Mutations in a nanobody designed against a Bradyrhizobium DUF6634 family protein

The target was a DUF6634 family protein from Bradyrhizobium, possibly a single domain of it.

Target sequence: MLTRFFRFLDPTLISPDLAPRLRRLADDCEQLKAHGIVTPQMLRNAPLLEAWTPALTPEGLHLVGRAFGHPVHGDRTVMTSQLWWADPEGQWMRSLSRFYRLGSPINVDDLRGPGATVH

Starting nanobody, numbered sequentially like the target: QVQLVESGGGLVQAGASLRLSCAASGSIEGIYIVVSGWYRQAPGKQRELVAAIIDLTGTTNYADSVKGRFTISRDRAKNMVYLQMNSLKPEDTAVYYCNFLYVDKGRVGDSWGQGTQVTVSS

Predicted starting complex, target first:
């Protein structure tokens, strides 16, 4: 049974915000096809992700990094939802939930998380 | 919760080699390793980065003091990270700690091992 191994496939766990996130992603897909580029307006409210690094889960590819201006988390280390698109020039990426503006790739000391203190 | 155990430390003469190992165990179901690293702390000094490896890409980073002498590597199937230390110097004497940065159900966390002593005599 797939849902025993991959709980994110369980339809009883679909979050209320999944459908609107998918609709916004589809809208952005149409805009990218129409314009060929991501416009400054599309990035206006995008949080900045610094010290980022890729991570792979069964859901797909993600970034882990320090987020600034994030609408849910504020300024903290986060994992994005799965990636859908990325700027070939490295300035932005689009996860399932939103665009991110990208800063510098990881310096290992920047991604310690809440439990990074030595005990 | 990811638990880490270092091994492979010891007392050696300058110029010798050691290989440190770090095993991840415990509750690793649903845990995805993002970055693995080795840090060291000499008496009276702050803990410093020695080497790190990004799990997905294999990209490595080294402290300048160990470049060309130390090599970090990983065995993803075994959840193991290694530090091959060649041409050891007395200045490399320290407790060596491994660290994993990981994600667990969308939350970022990290774990540290208890440390393994490396002593290099002149």
């Amino acid at each position: 049974m797939l849902t025993r191994f991959f709980r994110f496939l369980d339809p009883t766990l679909i979050s209320p915000d999944l459908a609107p996130r998918l609709r916004r992603l589809a809208d952005d897909c149409e805009q990218l096809k129409a314009h060929g580029i991501v416009t400054p307006q599309m990035l206006r409210n995008a949080p900045l992700l610094e010290a980022w690094t890729p991570a792979l889960t069964p859901e797909g590819l993600h970034l882990v990094g320090r987020a600034f201006g994030h609408p849910v988390h504020g300024d903290r280390t986060v994992m994005t939802s799965q990636l859908w698109w990325a700027d070939p020039e490295g300035q932005w990426m689009r996860s399932l939930s939103r665009f991110y503006r990208l800063g510098s790739p990881i310096n290992v000391d920047d991604l310690r998380g809440p439990g990074a203190t030595v005990h | 919760q990811v638990q880490l155990v270092e091994s492979g430390g010891g007392l050696v003469q300058a110029g010798a080699s050691l290989r440190l190992s770090c095993a991840a165990s415990g509750s690793i179901e649903g845990i995805y390793i993002v970055v693995s690293g080795w840090y060291r702390q000499a008496p009276g000094k702050q803990r410093e980065l020695v080497a790190a490896i990004i799990d997905l890409t294999g990209t490595t980073n080294y402290a300048d003091s160990v470049k060309g002498r130390f090599t970090i590597s990983r065995d993803r199937a075994k959840n193991m990270v290694y530090l091959q230390m060649n041409s050891l110097k007395p200045e490399d004497t320290a407790v060596y700690y491994c660290n994993f940065l990981y994600v667990d159900k969308g939350r970022v966390g990290d774990s540290w091992g208890q440390g393994t002593q490396v002593t290099v005599s002149s």

All structures and binding outcomes here were computed by structure prediction, and none was measured experimentally.

When the binder carried A52V and V103D, its predicted affinity fell sharply from that of the starting design. No reliable bound structure emerged. Binder Ala52 in CDR2 had only grazed target Val108, while binder Val103 in CDR3 had packed against target Met79. A carboxylate beside that nonpolar side chain was a plausible liability, although the two mutations were not separated.

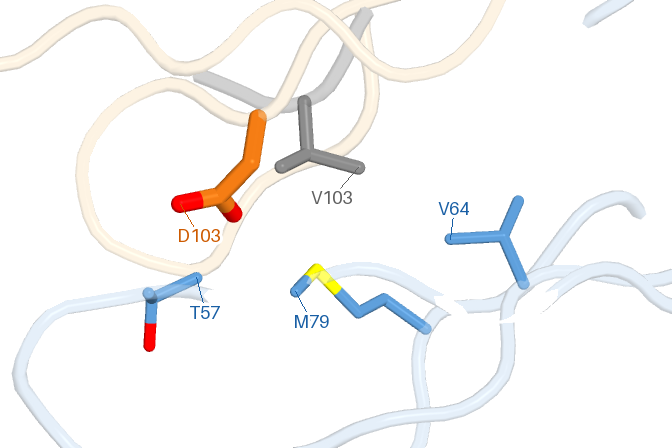
Close-up of V103D near target Thr57, Val64 and Met79, with the old side chain gray, the new one orange and target residues blue. Each close-up shows one of several predicted models, with close polar atoms joined by dashes; the discussion ignores those that don't recur across predictions.

All told, the A52R and V103M candidate was predicted to bind about as well as the starting design, which remained the running best. Binder Arg52 lay against target Ile106 and Asn107, and the flexible, nonpolar Met103 reached target Ala55, Thr57 and Val64 as well as Met79. The binder shifted, bringing its Leu56 onto target Ala55 and its Val108 onto target Met79. The broader contact brought no net benefit.

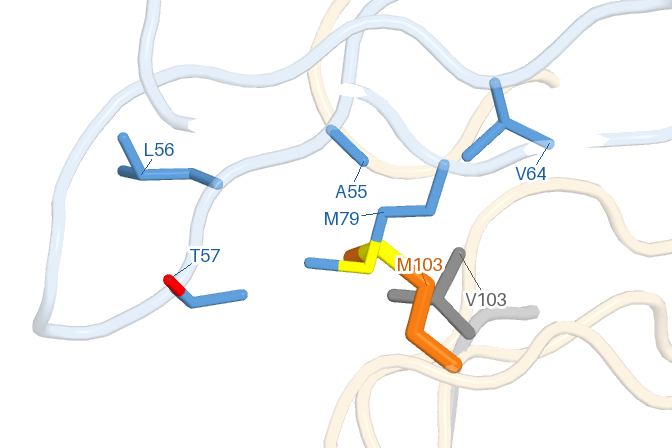
Close-up of V103M with target Ala55, Leu56, Thr57, Val64 and Met79.

Under Y32H and L56R, the modelled interface became much weaker, and the binder could not be placed with confidence. Binder Tyr32 in CDR1 had rested on target Thr57 and Pro58, and binder Leu56 on target Pro54 and Leu56. A smaller, more polar ring and a charged side chain may each have suited these largely nonpolar contacts poorly.

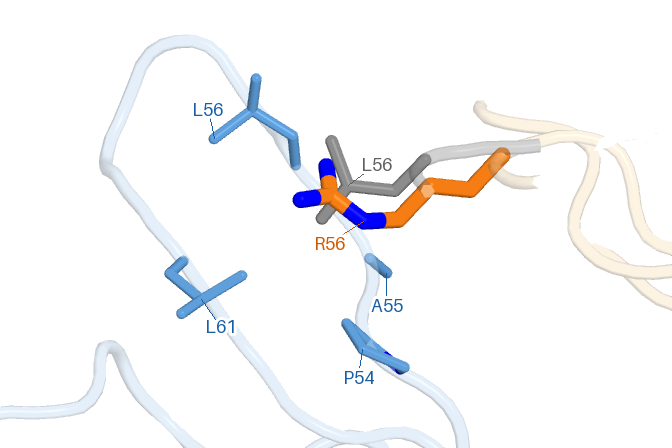
Close-up of L56R with target Pro54, Ala55, Leu56 and Leu61.

With I54M and G106W in the binder, expected affinity held roughly steady, and neither mutation was kept. Binder Ile54 had brushed target Thr53 and Ile106, whereas Met54 packed on Ile106. Binder Gly106 had lightly touched target Met79, but the much larger tryptophan found no stable partner. The binder also moved, setting its Thr57 against target Pro54.

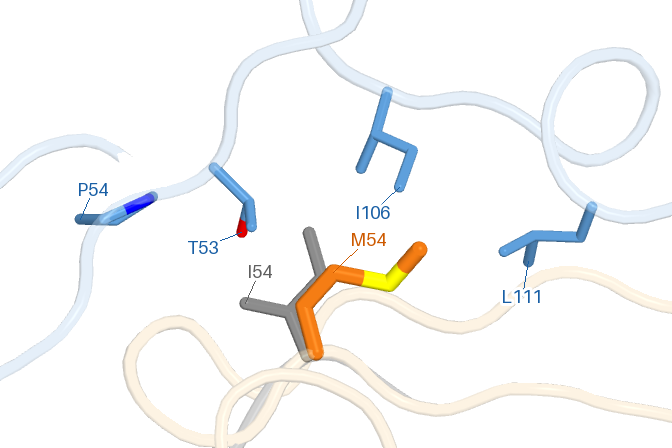
Close-up of I54M with target Thr53, Pro54, Ile106 and Leu111.

The Y32G candidate was predicted to bind far more weakly than the running best, and it yielded no dependable complex. This single mutation removed the ring that had covered target Thr57 and Pro58. Aromatic rings stack well on proline, so losing that contact probably mattered, though glycine may also have loosened CDR1.

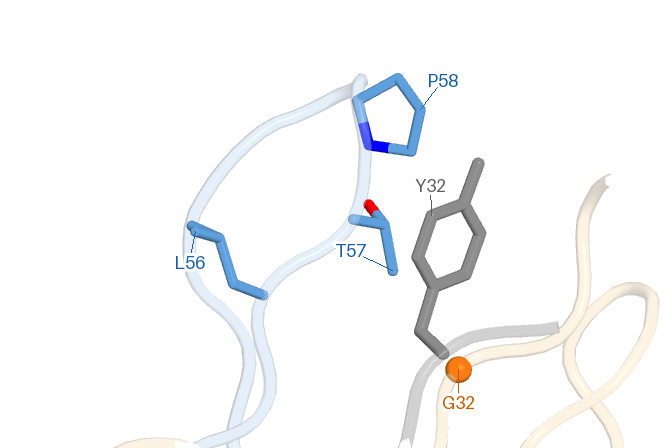
Close-up of Y32G with target Leu56, Thr57 and Pro58.

Under L56H and G106F, the predicted interface weakened greatly, leaving no trustworthy binding arrangement. Histidine put a polar ring where binder Leu56 had met target Pro54 and Leu56, and phenylalanine added bulk near target Met79. Together with the L56R candidate, this suggested that binder position 56 needed a nonpolar side chain, although both tests included a second mutation.

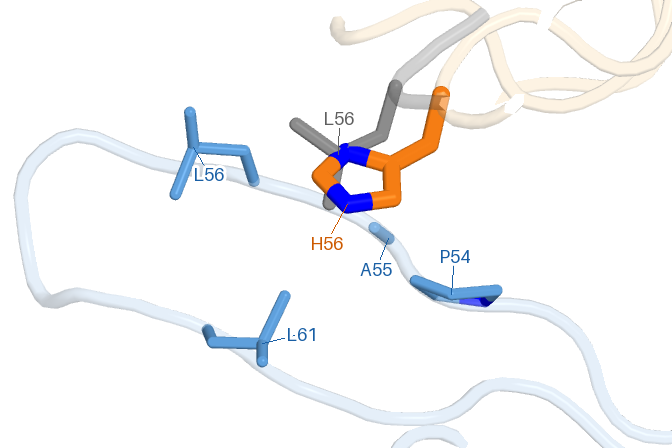
Close-up of L56H with target Pro54, Ala55, Leu56 and Leu61.

When the binder carried L101Y and G106F, its computed affinity fell. Binder Leu101 and Gly106 had made only marginal contact with target Arg112 and Met79, respectively, and the position of the mutated binder was uncertain. Two added rings may have crowded CDR3 or altered its shape, but no contacts were available to confirm this.

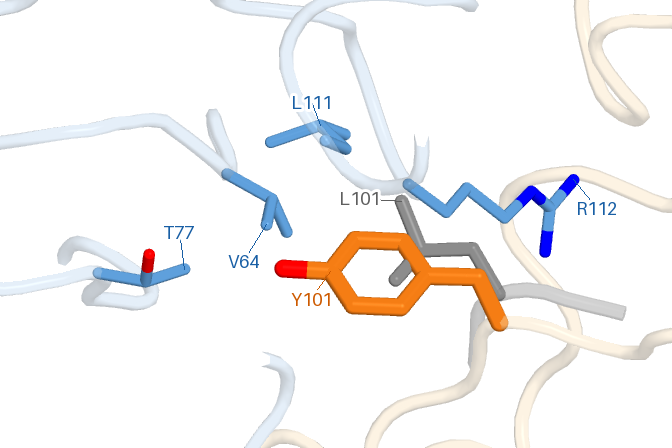
Close-up of L101Y with target Val64, Thr77, Leu111 and Arg112.

Overall, the L56V and R107Q candidate was predicted to bind more strongly, and it replaced the starting design as the running best. Binder Val56 kept the contacts with target Pro54 and Leu56 and added Ala55, suggesting that a short, branched side chain sat well against this strand. Binder Arg107 had been close to target Arg76, and the neutral Gln107, which made no lasting contact, removed that pairing of positive charges. Either mutation, or both, could have produced the gain.

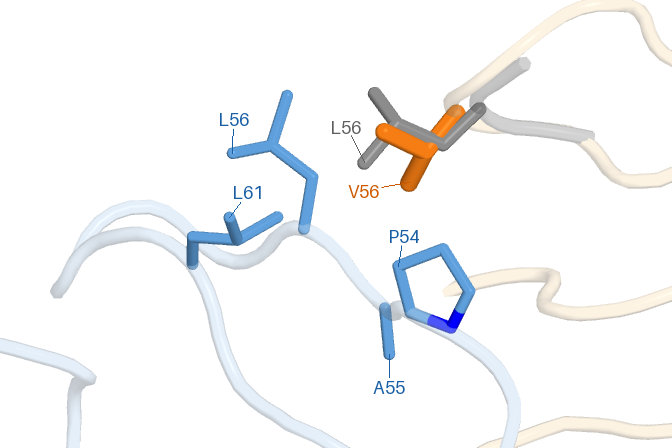
Close-up of L56V with target Pro54, Ala55, Leu56 and Leu61.

Under V35I and G106R, the modelled interface became neither stronger nor weaker, so the running best stood. Binder Val35 had skimmed target Thr53, Ile106 and Leu111, and the longer isoleucine packed on Thr53 and Leu111. Binder Arg106 formed a salt bridge with target Glu59. As the binder shifted, its Tyr39 gained a hydrogen bond to the backbone of target Leu111, but its Val108 left target Val78. Gains and losses may have cancelled.

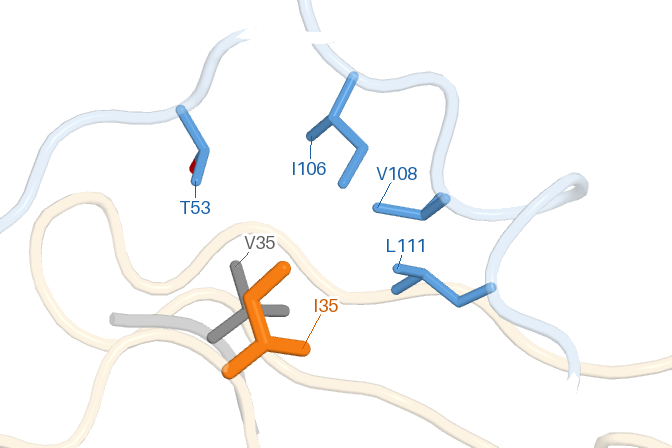
Close-up of V35I with target Thr53, Ile106, Val108 and Leu111.

With D110Q in the binder, predicted affinity rose, and this candidate became the running best. Binder Asp110 had lacked a steady partner, and Gln110 only grazed target Leu111. The clearer changes were in the binder's framework, where Tyr39 gained a hydrogen bond to the backbone of target Val108 and Trp112 packed on target Leu111. Removing a charge near this leucine may have let the target helix settle more closely against the binder.

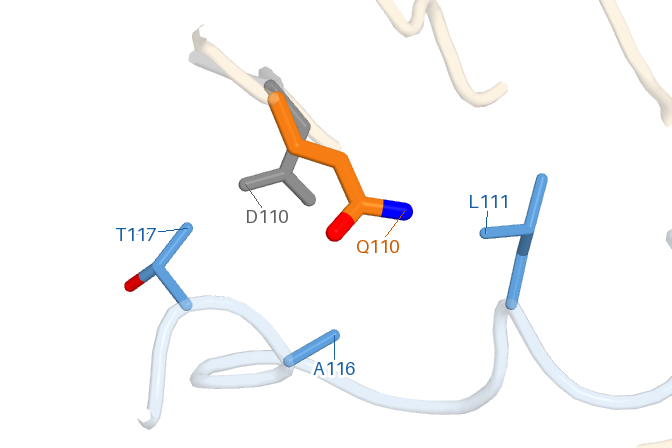
Close-up of D110Q with target Leu111, Ala116 and Thr117.

The candidate with V56L and V108W was expected to bind far more weakly than the running best, and no credible complex was obtained. Binder Val56 had packed along target Pro54, Ala55 and Leu56, and binder Val108 against target Val64, Thr77 and Val78. Because leucine at position 56 had been compatible with a defined interface in the starting design, the bulky tryptophan was the likelier cause, perhaps overfilling a site suited to valine.

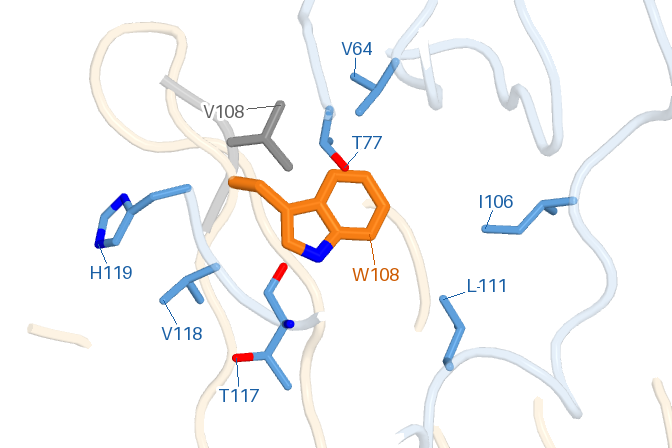
Close-up of V108W with target Val64, Thr77, Ile106, Leu111, Thr117, Val118 and His119.

Under D104E and G109K, the computed strength of the interface was essentially unchanged, and the mutations were not retained. Neither CDR3 position made sustained contact with the target before or afterwards. A longer acid and an added positive charge were presumably tolerated because both remained exposed to solvent.

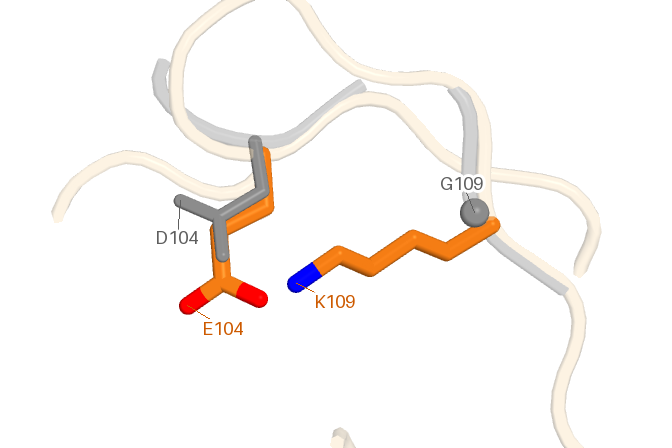
Close-up of G109K and D104E, with no target residue near enough to be drawn.

When the binder carried V103F, its predicted affinity dropped steeply. Binder Phe103 kept the contact with target Met79 and added Val64, and binder Val34 gained target Thr53. However, binder Val108 lost target Val64, and binder Trp112 lost target Leu111. The rigid ring appeared to displace its neighbors, whereas the flexible methionine had been accommodated at this position alongside A52R.

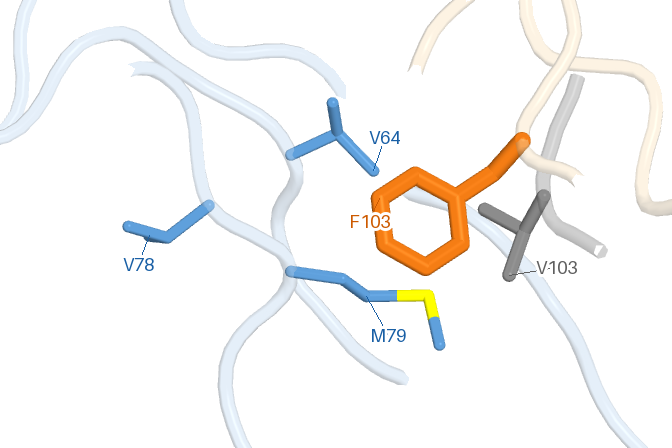
Close-up of V103F with target Val64, Val78 and Met79.

All told, the N99D candidate was predicted to bind more weakly than the running best. Binder Asn99 had lightly touched target Leu111, and Asp99 also brushed target Arg112 without forming a salt bridge. These faint contacts did not explain the loss, though an unpaired charge beside the leucine may have been costly.

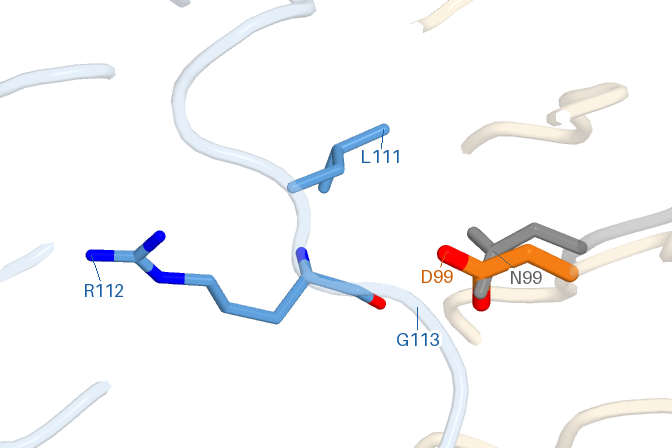
Close-up of N99D with target Leu111, Arg112 and Gly113.

Under V35I and T60L, the modelled interface became stronger, and the candidate took over as the running best. Binder Val35 had only just reached target Thr53, Ile106, Val108 and Leu111, whereas Ile35, one carbon larger, packed against them all. Binder Tyr39 also gained packing on target Arg112. Neither threonine nor leucine at binder position 60 held a target contact. Better filling by Ile35 was thus the simpler explanation, but V35I was not tested alone and had brought no gain when paired with G106R.

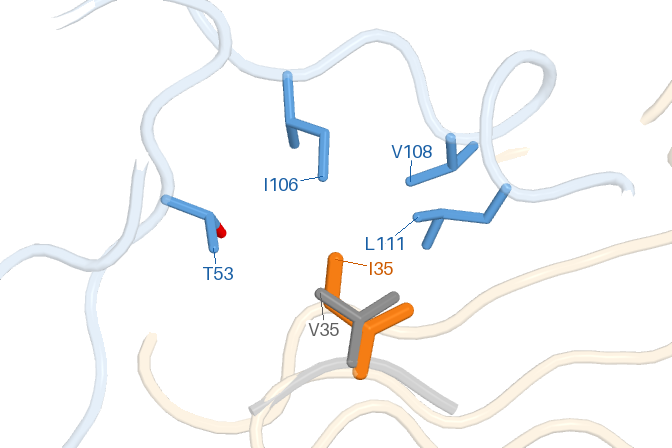
Close-up of V35I with target Thr53, Ile106, Val108 and Leu111.

With Y32A and I35N in the binder, expected affinity fell far below that of the running best. Binder Ala32 merely brushed target Leu56 and Thr57, giving up the tyrosine's packing on Thr57 and Pro58. Binder Asn35 hydrogen-bonded to target Thr53 but abandoned the packing on Ile106, Val108 and Leu111. Binder Tyr39 and Asn61 also lost their packing on target Arg112 and Val108, respectively. The new hydrogen bond apparently could not repay so much lost nonpolar contact.

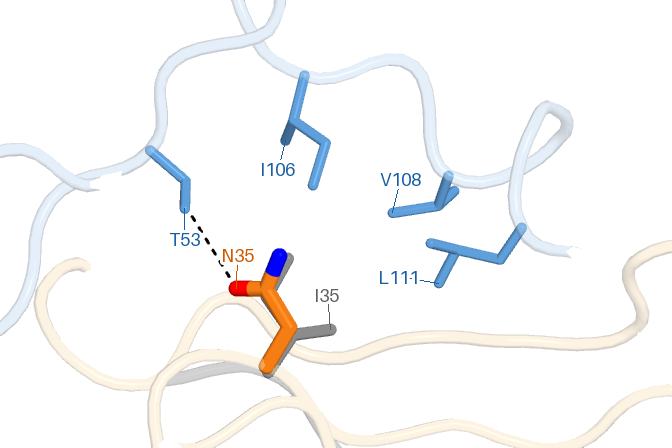
Close-up of I35N with target Thr53, Ile106, Val108 and Leu111.

The Y32F and A52F candidate was predicted to bind much more weakly. Binder Phe32 preserved the packing on target Thr57 and Pro58. Binder Ala52 had by then been resting on target Val108, and Phe52 spread across Asn107, Val108 and Leu111. Binder Ile35 lost target Val108, binder Tyr39 lost its hydrogen bond to that residue's backbone, and binder Leu49 moved from target Asp109 to Leu111. This pattern suggested that Phe52 pushed the helix out of place, although a role for the missing tyrosine hydroxyl could not be excluded.

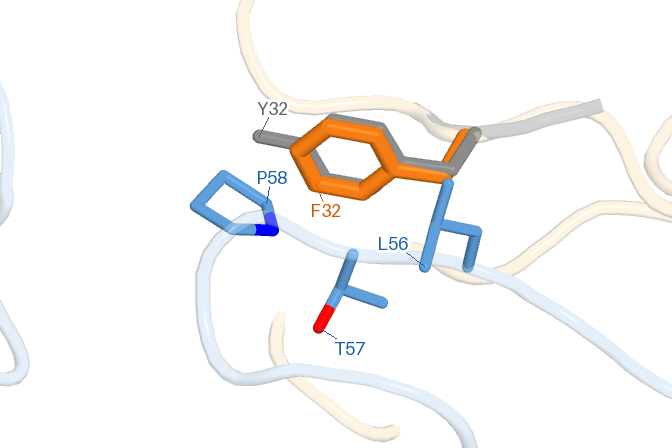
Close-up of Y32F with target Leu56, Thr57 and Pro58.

Under I35F and I54Y, the computed interface became far weaker, and the running best was retained. Binder Phe35 kept target Val108 and Leu111 but lost Thr53 and Ile106, while binder position 54 exchanged target Pro54 for Ile106 and Val108. Binder Ala52 and Asn61 came away from target Val108, and binder Leu49 from target Asp109. The two rings probably crowded a surface that the isoleucines had fitted closely.

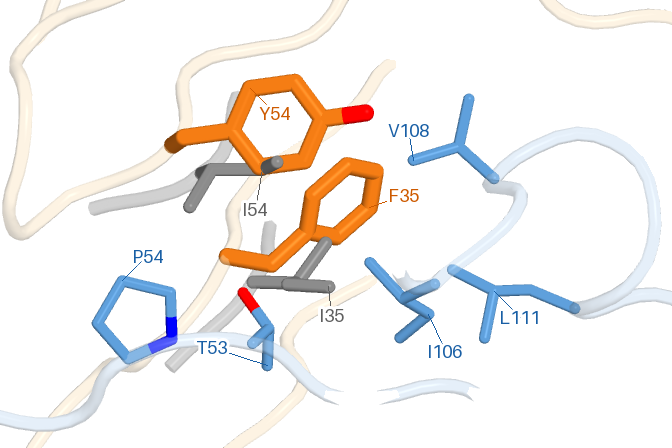
Close-up of I35F and I54Y with target Thr53, Pro54, Ile106, Val108 and Leu111.

The best design overall carried V35I, L56V, T60L, R107Q and D110Q. It was predicted to bind far more strongly than the starting nanobody, and its interface was modelled with confidence.

Final sequence: QVQLVESGGGLVQAGASLRLSCAASGSIEGIYIVISGWYRQAPGKQRELVAAIIDVTGTLNYADSVKGRFTISRDRAKNMVYLQMNSLKPEDTAVYYCNFLYVDKGQVGQSWGQGTQVTVSS

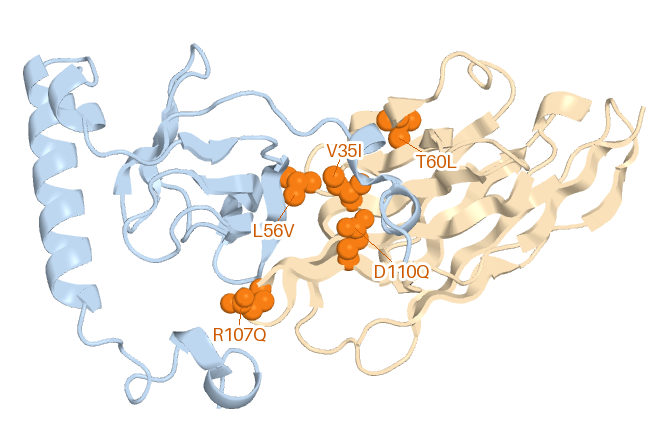
The whole final complex, with the target pale blue, the binder pale orange and the side chains that differ from the start as orange spheres.

The predictions favored close, mostly nonpolar packing on two regions of this target. On the strands and adjoining loop, they favored an aromatic ring at binder position 32, where tyrosine covered target Thr57 and Pro58, and compact aliphatic side chains nearby. Binder Val34, Ile54 and Val56 lined target Pro54 to Leu56, binder Val103 met target Met79, and binder Val108 met target Val64 and Thr77.

At the target helix, they favored isoleucine at binder position 35, spanning target Thr53, Ile106, Val108 and Leu111, and the small binder Ala52 against target Val108. The binder's framework carried much of this region, with Tyr39 hydrogen-bonded to the backbone of target Val108, Tyr39 and Trp112 packed on target Leu111 and Arg112, Leu49 on target Val108 and Asp109, and Gln46 hydrogen-bonded to target Arg112. Neutral glutamines were favored at binder position 107, where arginine had faced target Arg76, and at 110, which in the final model hydrogen-bonded to the backbone of target Leu111.

The predictions most directly disfavored removing the side chain of binder Tyr32, placing phenylalanine at binder position 103, and introducing an acid at 99. Paired mutations also argued against large rings at binder positions 35, 52, 54 and 108, and against polar or charged side chains at 35, 56 and 103. New contacts tended not to help when they displaced existing packing.